# Editing a nanobody against a DUF86 domain-containing protein

The surface covered by this nanobody is largely helical, mixing aliphatic and aromatic side chains with polar and charged ones. It belongs to a DUF86 domain-containing protein from Pseudomonadota. All structures and outcomes here are computed predictions, with no affinity measurements behind them.

Target sequence: MNDETVQDWDQFVLRYTKLQDAIGSRLFPAVLTILQEPYEDKPMIDKLNRLEKLGYLKSVDQWNQLRIVRNHFAHDYPSDDALKAAYLNDAVRAVPTLEGLLEKIRPLVD

Starting nanobody: DVQLQASGGGSVQAGGSLRLSCVASQNIYQFISMGWYRQVPGSQRERVALIMIFQTEYAGSVEGRFTISRDNAKNSIYLQMNNLKPEDSAVYYCRAVRSGEYWGQGTQVTVSS

In silico complex, binder last:
Amino acid sequence: MNDETVQDWDQFVLRYTKLQDAIGSRLFPAVLTILQEPYEDKPMIDKLNRLEKLGYLKSVDQWNQLRIVRNHFAHDYPSDDALKAAYLNDAVRAVPTLEGLLEKIRPLVD
Amino acid sequence: DVQLQASGGGSVQAGGSLRLSCVASQNIYQFISMGWYRQVPGSQRERVALIMIFQTEYAGSVEGRFTISRDNAKNSIYLQMNNLKPEDSAVYYCRAVRSGEYWGQGTQVTVSS
């Protein structure tokens, strides 16, 4: 893995983490506020369940899967280069799932 | 605290098939990855198949012949092994990863010529 490839992966991980964190902490609550749903003081799981029922989240399990990938990079980044590459490729495969989630929300905010 | 129980090994003729199972004592959604490793006496364990959140990976020697799968309702992963060869003979172990790693007991696969 050359230096350019390593830098591309580090940049991807940073952007993936920031985007997902922003979706969870800012976008999901904002969607419920726009829809006048009284969830401001509810736990995140209640917000996710409501978004799922409203059709803005395909499933709570899908979101949790995205979080597991994100949390792995925050805490348990492996030192084995082959295993590291496998986990990074798994995160790249998560991008279509994130894009699908954003497409469901786009009509509400546009 | 997580226990993995592997099963499904046995003896089979070359070209045959076997299906390995690994049952976890906890919800397998918590693991970033699960997988199958194999070991021949005197050698180190080698990764055979890895199932992650969004993708799978296989050792080159088994690609196209082995398929890893996951059933969350049964807290299980499986390894479907087709077109088995004598060189696939080994003890197969399942592994699960979150903040640490957990290993199952081995199950013996023996492939005769």

Numbering is sequential along each chain and follows no antibody scheme. Initially, binder residues 52 to 55 of CDR2 lie against target residues Gln65 to Val69 and Ala86 to Ala94, with backbone hydrogen bonds to target Asp90. Ile32 and Ser33 of CDR1 meet target Tyr87. Each step edits the current lead, the best design so far.

## Step 1: tyrosine 29 to serine, glutamine 55 to tyrosine

Binder Tyr29 only grazes target Ile68. Binder Gln55 lies against target Asn89, Asp90 and Arg93 and hydrogen-bonds to the Ala86 backbone.

The pair is predicted to be helpful and becomes the current lead. Tyr55 covers the same residues and hydrogen-bonds to target Asn89, while Ser29 stays peripheral and binder Ser33 and Glu57 loosen their contacts. A ring with a polar tip may suit this polar patch, although neither edit is tested alone.

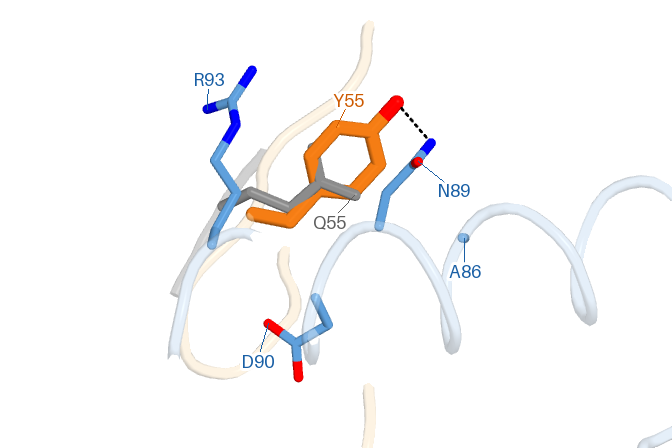
Glutamine 55 to tyrosine beside target Ala86, Asn89, Asp90 and Arg93, with the old side chain gray, the new one orange and target residues blue. These views use one predicted model apiece and draw its polar contacts as dashes; the text goes by what most predictions agree on, which may be fewer bonds.

## Step 2: serine 29 to aspartate, phenylalanine 54 to leucine

Binder Ser29 brushes target Ile68. Binder Phe54 sits among target Gln65, Leu66, Val69, Arg93, Ala94 and Thr97, its backbone bonded to Asp90.

A large predicted loss follows. The nanobody cannot be placed reliably, so its new contacts are unknown. Leucine may underfill the ring's pocket, but the added charge could also contribute.

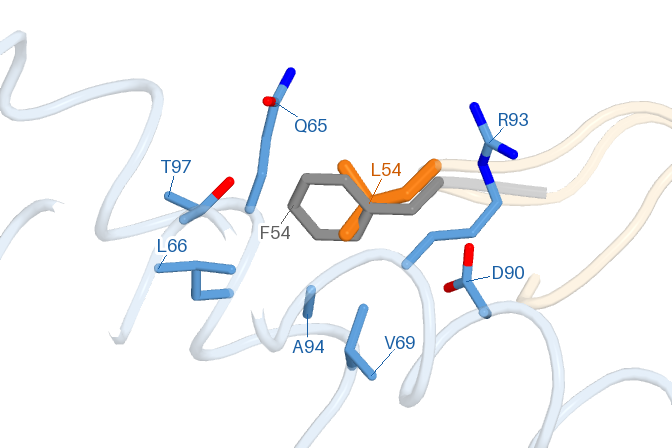
Phenylalanine 54 to leucine, with target Leu66, Val69, Arg93 and Ala94.

## Step 3: phenylalanine 54 to serine, glutamate 57 to leucine

Binder Phe54 fills the pocket around target Leu66 and Ala94, whereas binder Glu57 hardly reaches target Ala86.

These edits are predicted to be very harmful, leaving no dependable model of the complex. Serine would leave the pocket's nonpolar walls uncovered, a plausible cause that cannot be separated from the second edit.

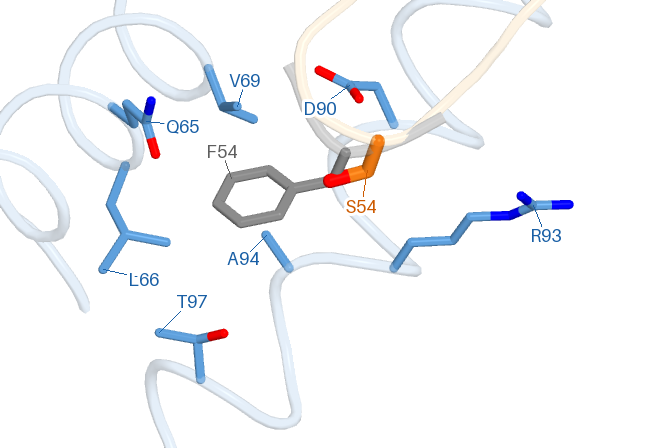
Phenylalanine 54 to serine, with target Leu66, Val69, Ala94 and Thr97.

## Step 4: serine 33 to isoleucine, tyrosine 55 to histidine

Binder Ser33 lightly touches target Leu83 and Tyr87. Binder Tyr55 spans target Ala86, Asn89, Asp90 and Arg93.

The combination is predicted to be harmless but no improvement, and is not kept. Ile33 rests on target Leu83, and His55 retains most of tyrosine's neighbors. Binder Glu57 takes over the contact with target Ala86 and the bond to Asn89, while binder Met52 and Ile53 lose some packing. These changes may cancel out.

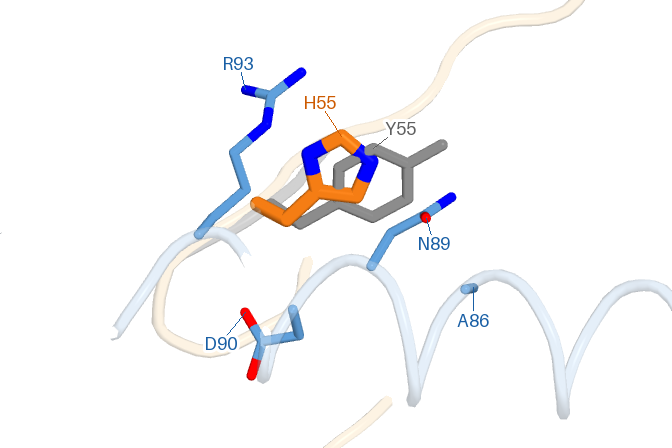
Tyrosine 55 to histidine, with target Ala86, Asn89, Asp90 and Arg93.

## Step 5: leucine 50 to phenylalanine, tyrosine 55 to phenylalanine

Binder Leu50 rests against target Leu83, and binder Tyr55 hydrogen-bonds to target Asn89 and, through its backbone, Asp90.

The result is a predicted loss. Phe50 shifts to target Ala86, and Phe55 keeps its packing without the hydrogen bonds. A new backbone bond from binder Arg98 to target His72 does not compensate. The missing hydroxyl may matter, as may the bulk at position 50.

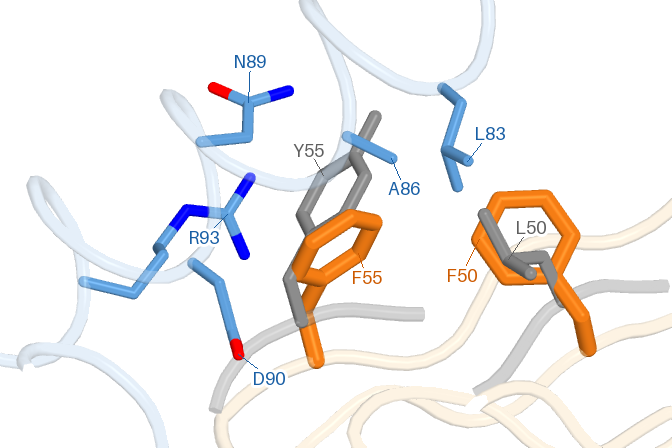
Leucine 50 and tyrosine 55 to phenylalanine, with target Leu83, Ala86, Asn89 and Asp90.

## Step 6: phenylalanine 54 to leucine

This edit now comes alone, replacing the binder ring that lies between target Leu66, Val69, Arg93 and Ala94.

The predicted loss is large, and no trustworthy placement emerges. Leucine 54 is therefore enough to account for step 2. Hydrophobicity alone seems insufficient, and the pocket probably needs the ring's size and flat shape.

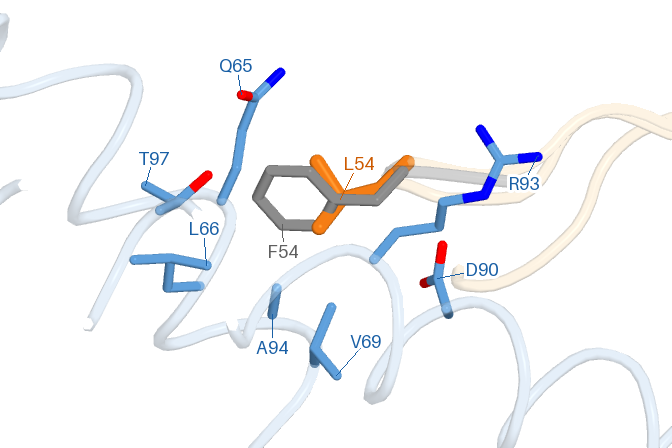
Phenylalanine 54 to leucine, with target Gln65, Leu66, Val69 and Ala94.

## Step 7: tyrosine 55 to arginine

Binder Tyr55 lies across target Ala86, Asp90 and Arg93 while bonding to Asn89.

Arginine is predicted to be strongly harmful, and the binding geometry becomes uncertain. Although it might pair with target Asp90, it would also put a flexible cation beside target Arg93, where a neutral ring probably fits better.

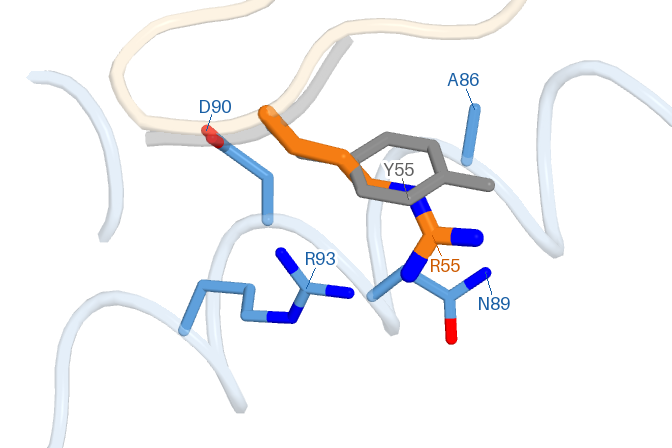
Tyrosine 55 to arginine, overlaid on the earlier pose, with target Asn89, Asp90 and Arg93.

## Step 8: glutamine 30 to lysine, valine 97 to isoleucine

Binder Gln30 has no persistent contact, and Val97 of CDR3 just reaches target Tyr87.

A predicted gain carries both edits into the current lead. Ile97 meets target Leu83, Lys30 grazes target Ile68, and the binder's Arg98 backbone bonds to target His72. The extra carbon at position 97 may seat CDR3 better, though lysine could share the credit.

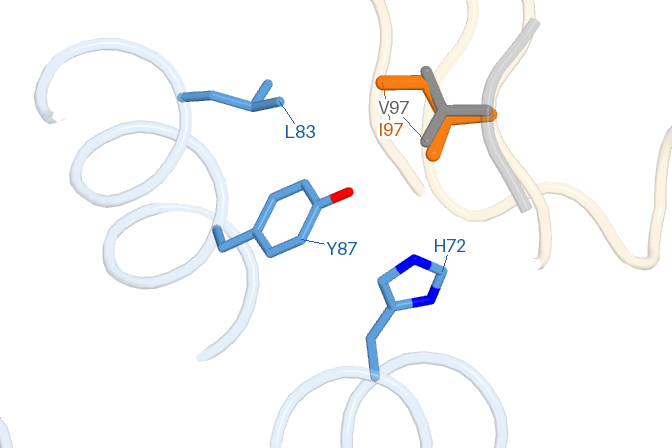
Valine 97 to isoleucine, with target His72, Leu83 and Tyr87.

## Step 9: methionine 52 to leucine, glutamate 101 to aspartate

Binder Met52 nestles against target Ala86, Tyr87 and Asp90. Glu101 of CDR3 makes no lasting contact.

Together the edits are predicted to be helpful, and both are kept. Leu52 has methionine's neighbors and Asp101 stays off the interface. Binder Ile32 loses target Val69, and binder Arg98 loses its bond to target His72. The contacts do not explain the gain, though leucine's lower flexibility might contribute.

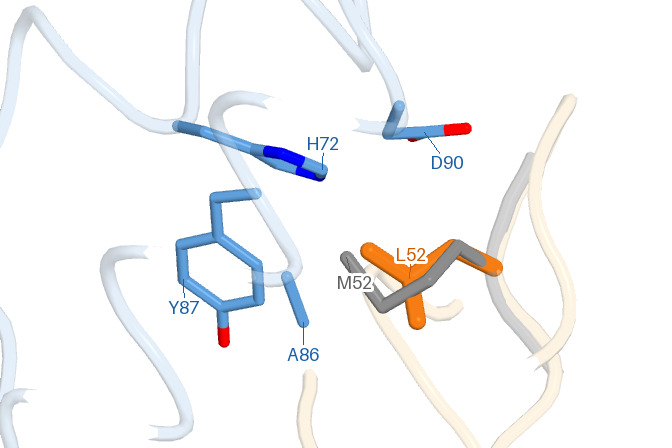
Methionine 52 to leucine, with target Ala86, Tyr87 and Asp90.

## Step 10: leucine 52 to lysine

Binder Leu52 covers target Ala86 and Tyr87, next to Asp90.

Lysine brings a large predicted loss, with no reliable bound arrangement. Stripping water from its charged tip probably costs more than the nearby target aspartate can repay.

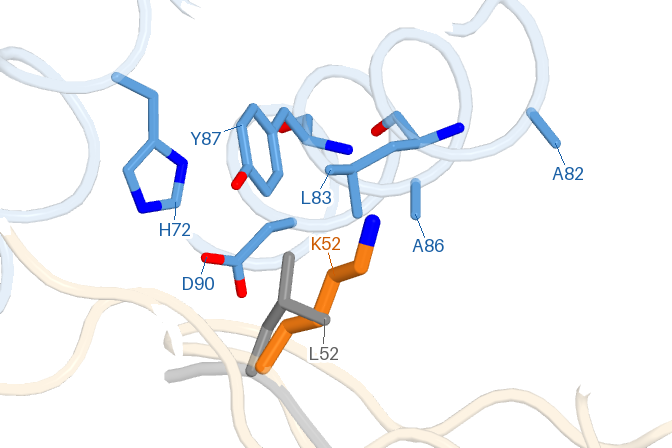
Leucine 52 to lysine, overlaid on the earlier pose, with target Ala86, Tyr87 and Asp90.

## Step 11: isoleucine 53 to leucine

Binder Ile53 touches target Gln65, Ile68 and Val69, and its backbone bonds to Asp90.

This edit is predicted to be harmful. Leu53 keeps all those contacts, and binder Phe54 adds packing against target Asp90, so the contacts leave the loss unexplained. Leucine's different branching may fit less comfortably.

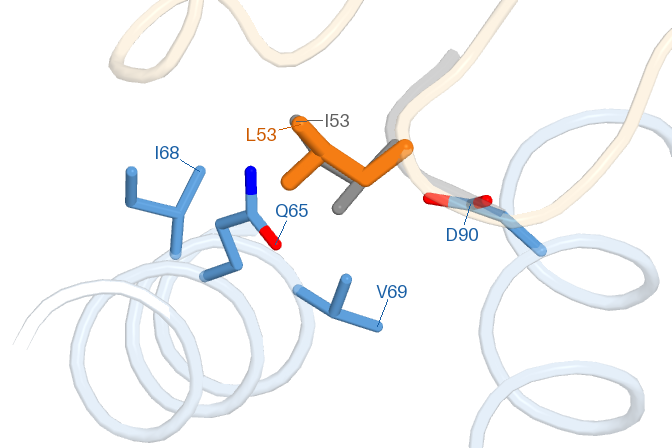
Isoleucine 53 to leucine, with target Gln65, Ile68, Val69 and Asp90.

## Step 12: isoleucine 32 to threonine, leucine 52 to lysine

Binder Ile32 leans on target His72 and Tyr87, and binder Leu52 on target Ala86, Tyr87 and Asp90.

The outcome is a large predicted loss, without a credible placement. Lys52 did as much alone, so threonine offers no rescue and its own effect remains unknown.

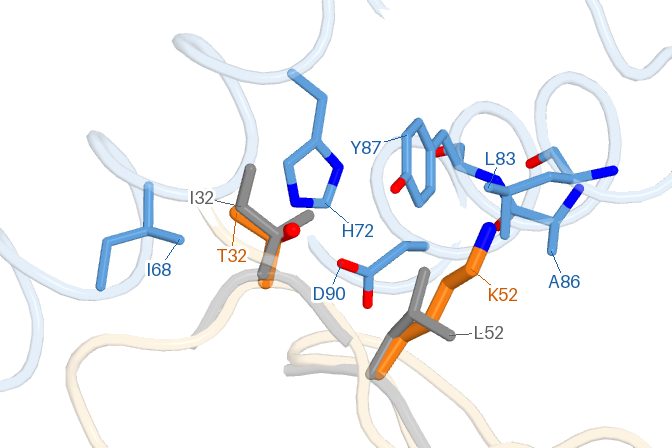
Isoleucine 32 to threonine and leucine 52 to lysine, overlaid on the earlier pose, with target His72, Ala86 and Tyr87.

## Step 13: isoleucine 53 to serine

Binder Ile53 supplies nonpolar contact with target Ile68 and Val69 and also meets Gln65.

Serine is predicted to be helpful and joins the current lead. It gives up target Ile68 and Val69 but hydrogen-bonds to Gln65 and keeps the backbone bond to Asp90. Binder Ile32 gains a backbone bond to target His72 and contact with Tyr77, while framework Arg47 bonds to the target's Ala82 backbone. A small polar residue may let the whole nanobody settle more favorably.

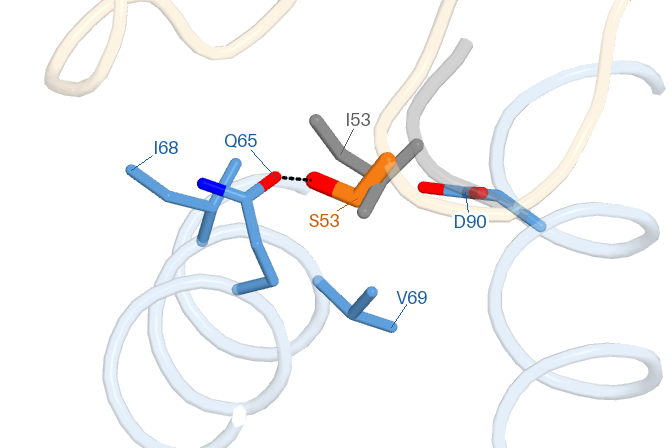
Isoleucine 53 to serine, with target Gln65, Ile68, Val69 and Asp90.

## Step 14: serine 29 to asparagine, leucine 52 to isoleucine

Binder Ser29 skims target Gln65 and Ile68, while binder Leu52 sits against target Ala86, Tyr87 and Asp90.

The pair is predicted to be very harmful, and the complex is no longer well defined. Isoleucine branches next to the backbone and might distort CDR2, although asparagine cannot be excluded as a cause.

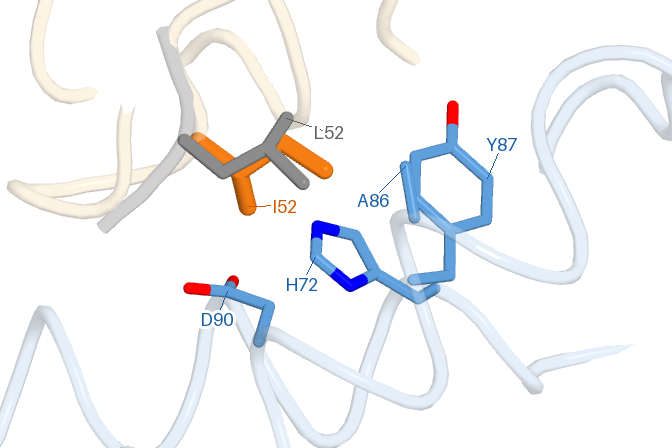
Leucine 52 to isoleucine, overlaid on the earlier pose, with target Ala86, Tyr87 and Asp90.

## Step 15: serine 33 to alanine, serine 53 to leucine

Binder Ser33 contacts target Tyr87, and binder Ser53 hydrogen-bonds to target Gln65.

A predicted loss results. Ala33 scarcely reaches target Tyr87, and Leu53 trades the side-chain bond for packing on target Ile68 and Val69. Binder Ile32 shifts to target Tyr87, losing Ile68, Tyr77 and the His72 bond. Added packing by binder Phe54 and Ile97 does not compensate. Leucine again seems unsuitable at position 53, though alanine may contribute.

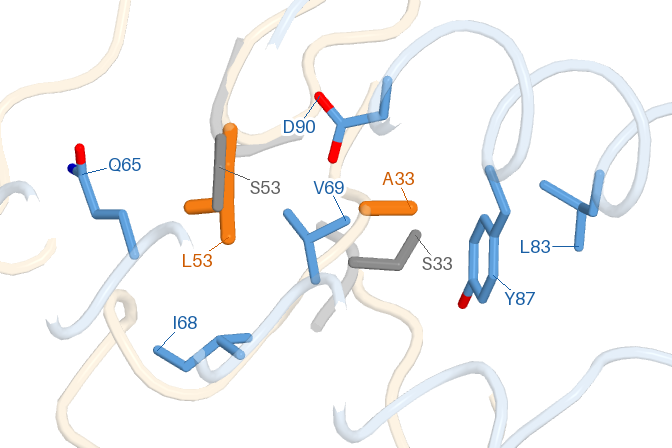
Serine 33 to alanine and serine 53 to leucine, with target Gln65, Ile68, Val69 and Tyr87.

## Step 16: phenylalanine 54 to proline, tyrosine 55 to tryptophan

Binder Phe54 occupies the pocket by target Ala94, and binder Tyr55 bonds to target Asn89. Both backbones engage target Asp90.

Here the predicted loss is large, and the nanobody's position is unresolved. Proline lacks both the aromatic ring and a backbone hydrogen-bond donor, and tryptophan may be too bulky. Either could be responsible.

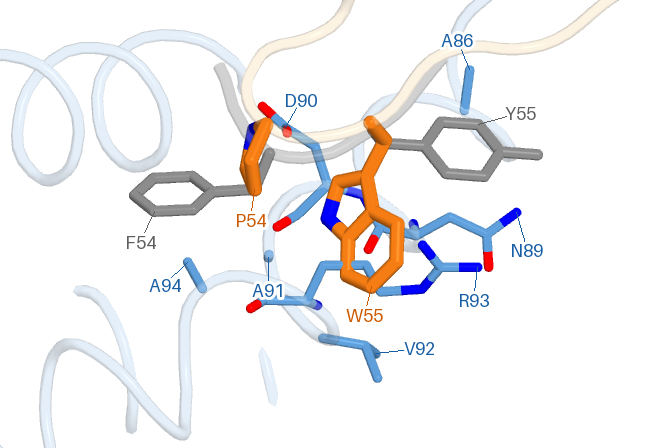
Phenylalanine 54 to proline and tyrosine 55 to tryptophan, overlaid on the earlier pose, with target Asn89, Asp90, Arg93 and Ala94.

## Step 17: leucine 52 to isoleucine, serine 53 to phenylalanine

Binder Leu52 adjoins target Ala86, Tyr87 and Asp90, and binder Ser53 bonds to target Gln65 and Asp90.

The edits are predicted to be severely harmful and yield no convincing complex. Ile52 is shared with step 14 and is therefore suspect, but a ring at position 53 could also crowd the target helix.

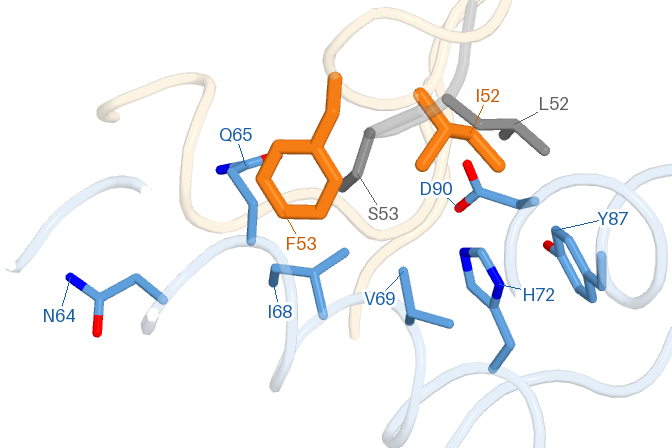
Leucine 52 to isoleucine and serine 53 to phenylalanine, overlaid on the earlier pose, with target Gln65, Ile68, Tyr87 and Asp90.

## Step 18: leucine 52 to glycine, tyrosine 55 to serine

Between them, binder Leu52 and Tyr55 cover target Ala86, Tyr87, Asn89, Asp90 and Arg93.

Shrinking both gives a large predicted loss. Gly52 only grazes target Asp90, while Ser55 adds a bond to that residue but loses the one to target Asn89. Binder Ile32 and Ile97 change contacts as in step 15. The new bond apparently cannot replace the surface that the larger side chains buried.

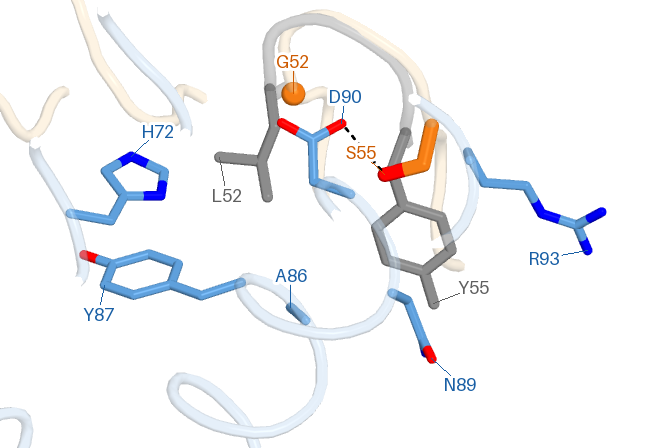
Leucine 52 to glycine and tyrosine 55 to serine, with target Ala86, Tyr87, Asn89 and Asp90.

## The combined edits

The best design is the lead from step 13, a large predicted gain over the start, with a confidently modelled interface. It carries Ser29, Lys30, Leu52, Ser53, Tyr55, Ile97 and Asp101.

Final nanobody: DVQLQASGGGSVQAGGSLRLSCVASQNISKFISMGWYRQVPGSQRERVALILSFYTEYAGSVEGRFTISRDNAKNSIYLQMNNLKPEDSAVYYCRAIRSGDYWGQGTQVTVSS

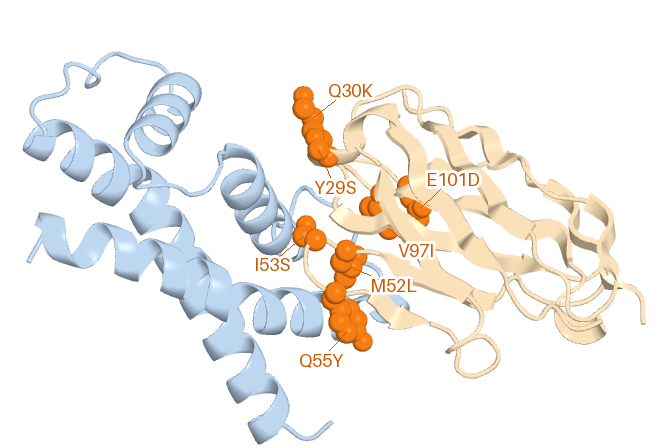
The final complex, with the target pale blue, the binder pale orange and side chains that differ from the start as orange spheres.

## What the target wants from a binder

The predictions favor an interface centered on binder positions 52 to 55, with the CDR2 backbone hydrogen-bonded to target Asp90. They favor leucine at 52 against target Ala86 and Tyr87, a small polar serine at 53 facing target Gln65, and phenylalanine at 54 in the pocket by target Leu66, Val69 and Ala94. Position 55 appears to suit a polar ring: tyrosine bonds to target Asn89, and histidine is tolerated in one paired edit.

Around this core, binder Ile32 meets target Ile68, His72 and Tyr77, and binder Leu50 meets target Leu83. In CDR3, Ile97 rests on target Pro78 and Arg95 forms a salt bridge with target Asp80, though these outer contacts are not tested individually.

The predictions argue against positive charge at binder position 52 or 55, leucine at 53, and removing the aromatic ring at 54. With less certainty, because the edits come in pairs, they also disfavor isoleucine at 52 and shrinking 52 and 55 together.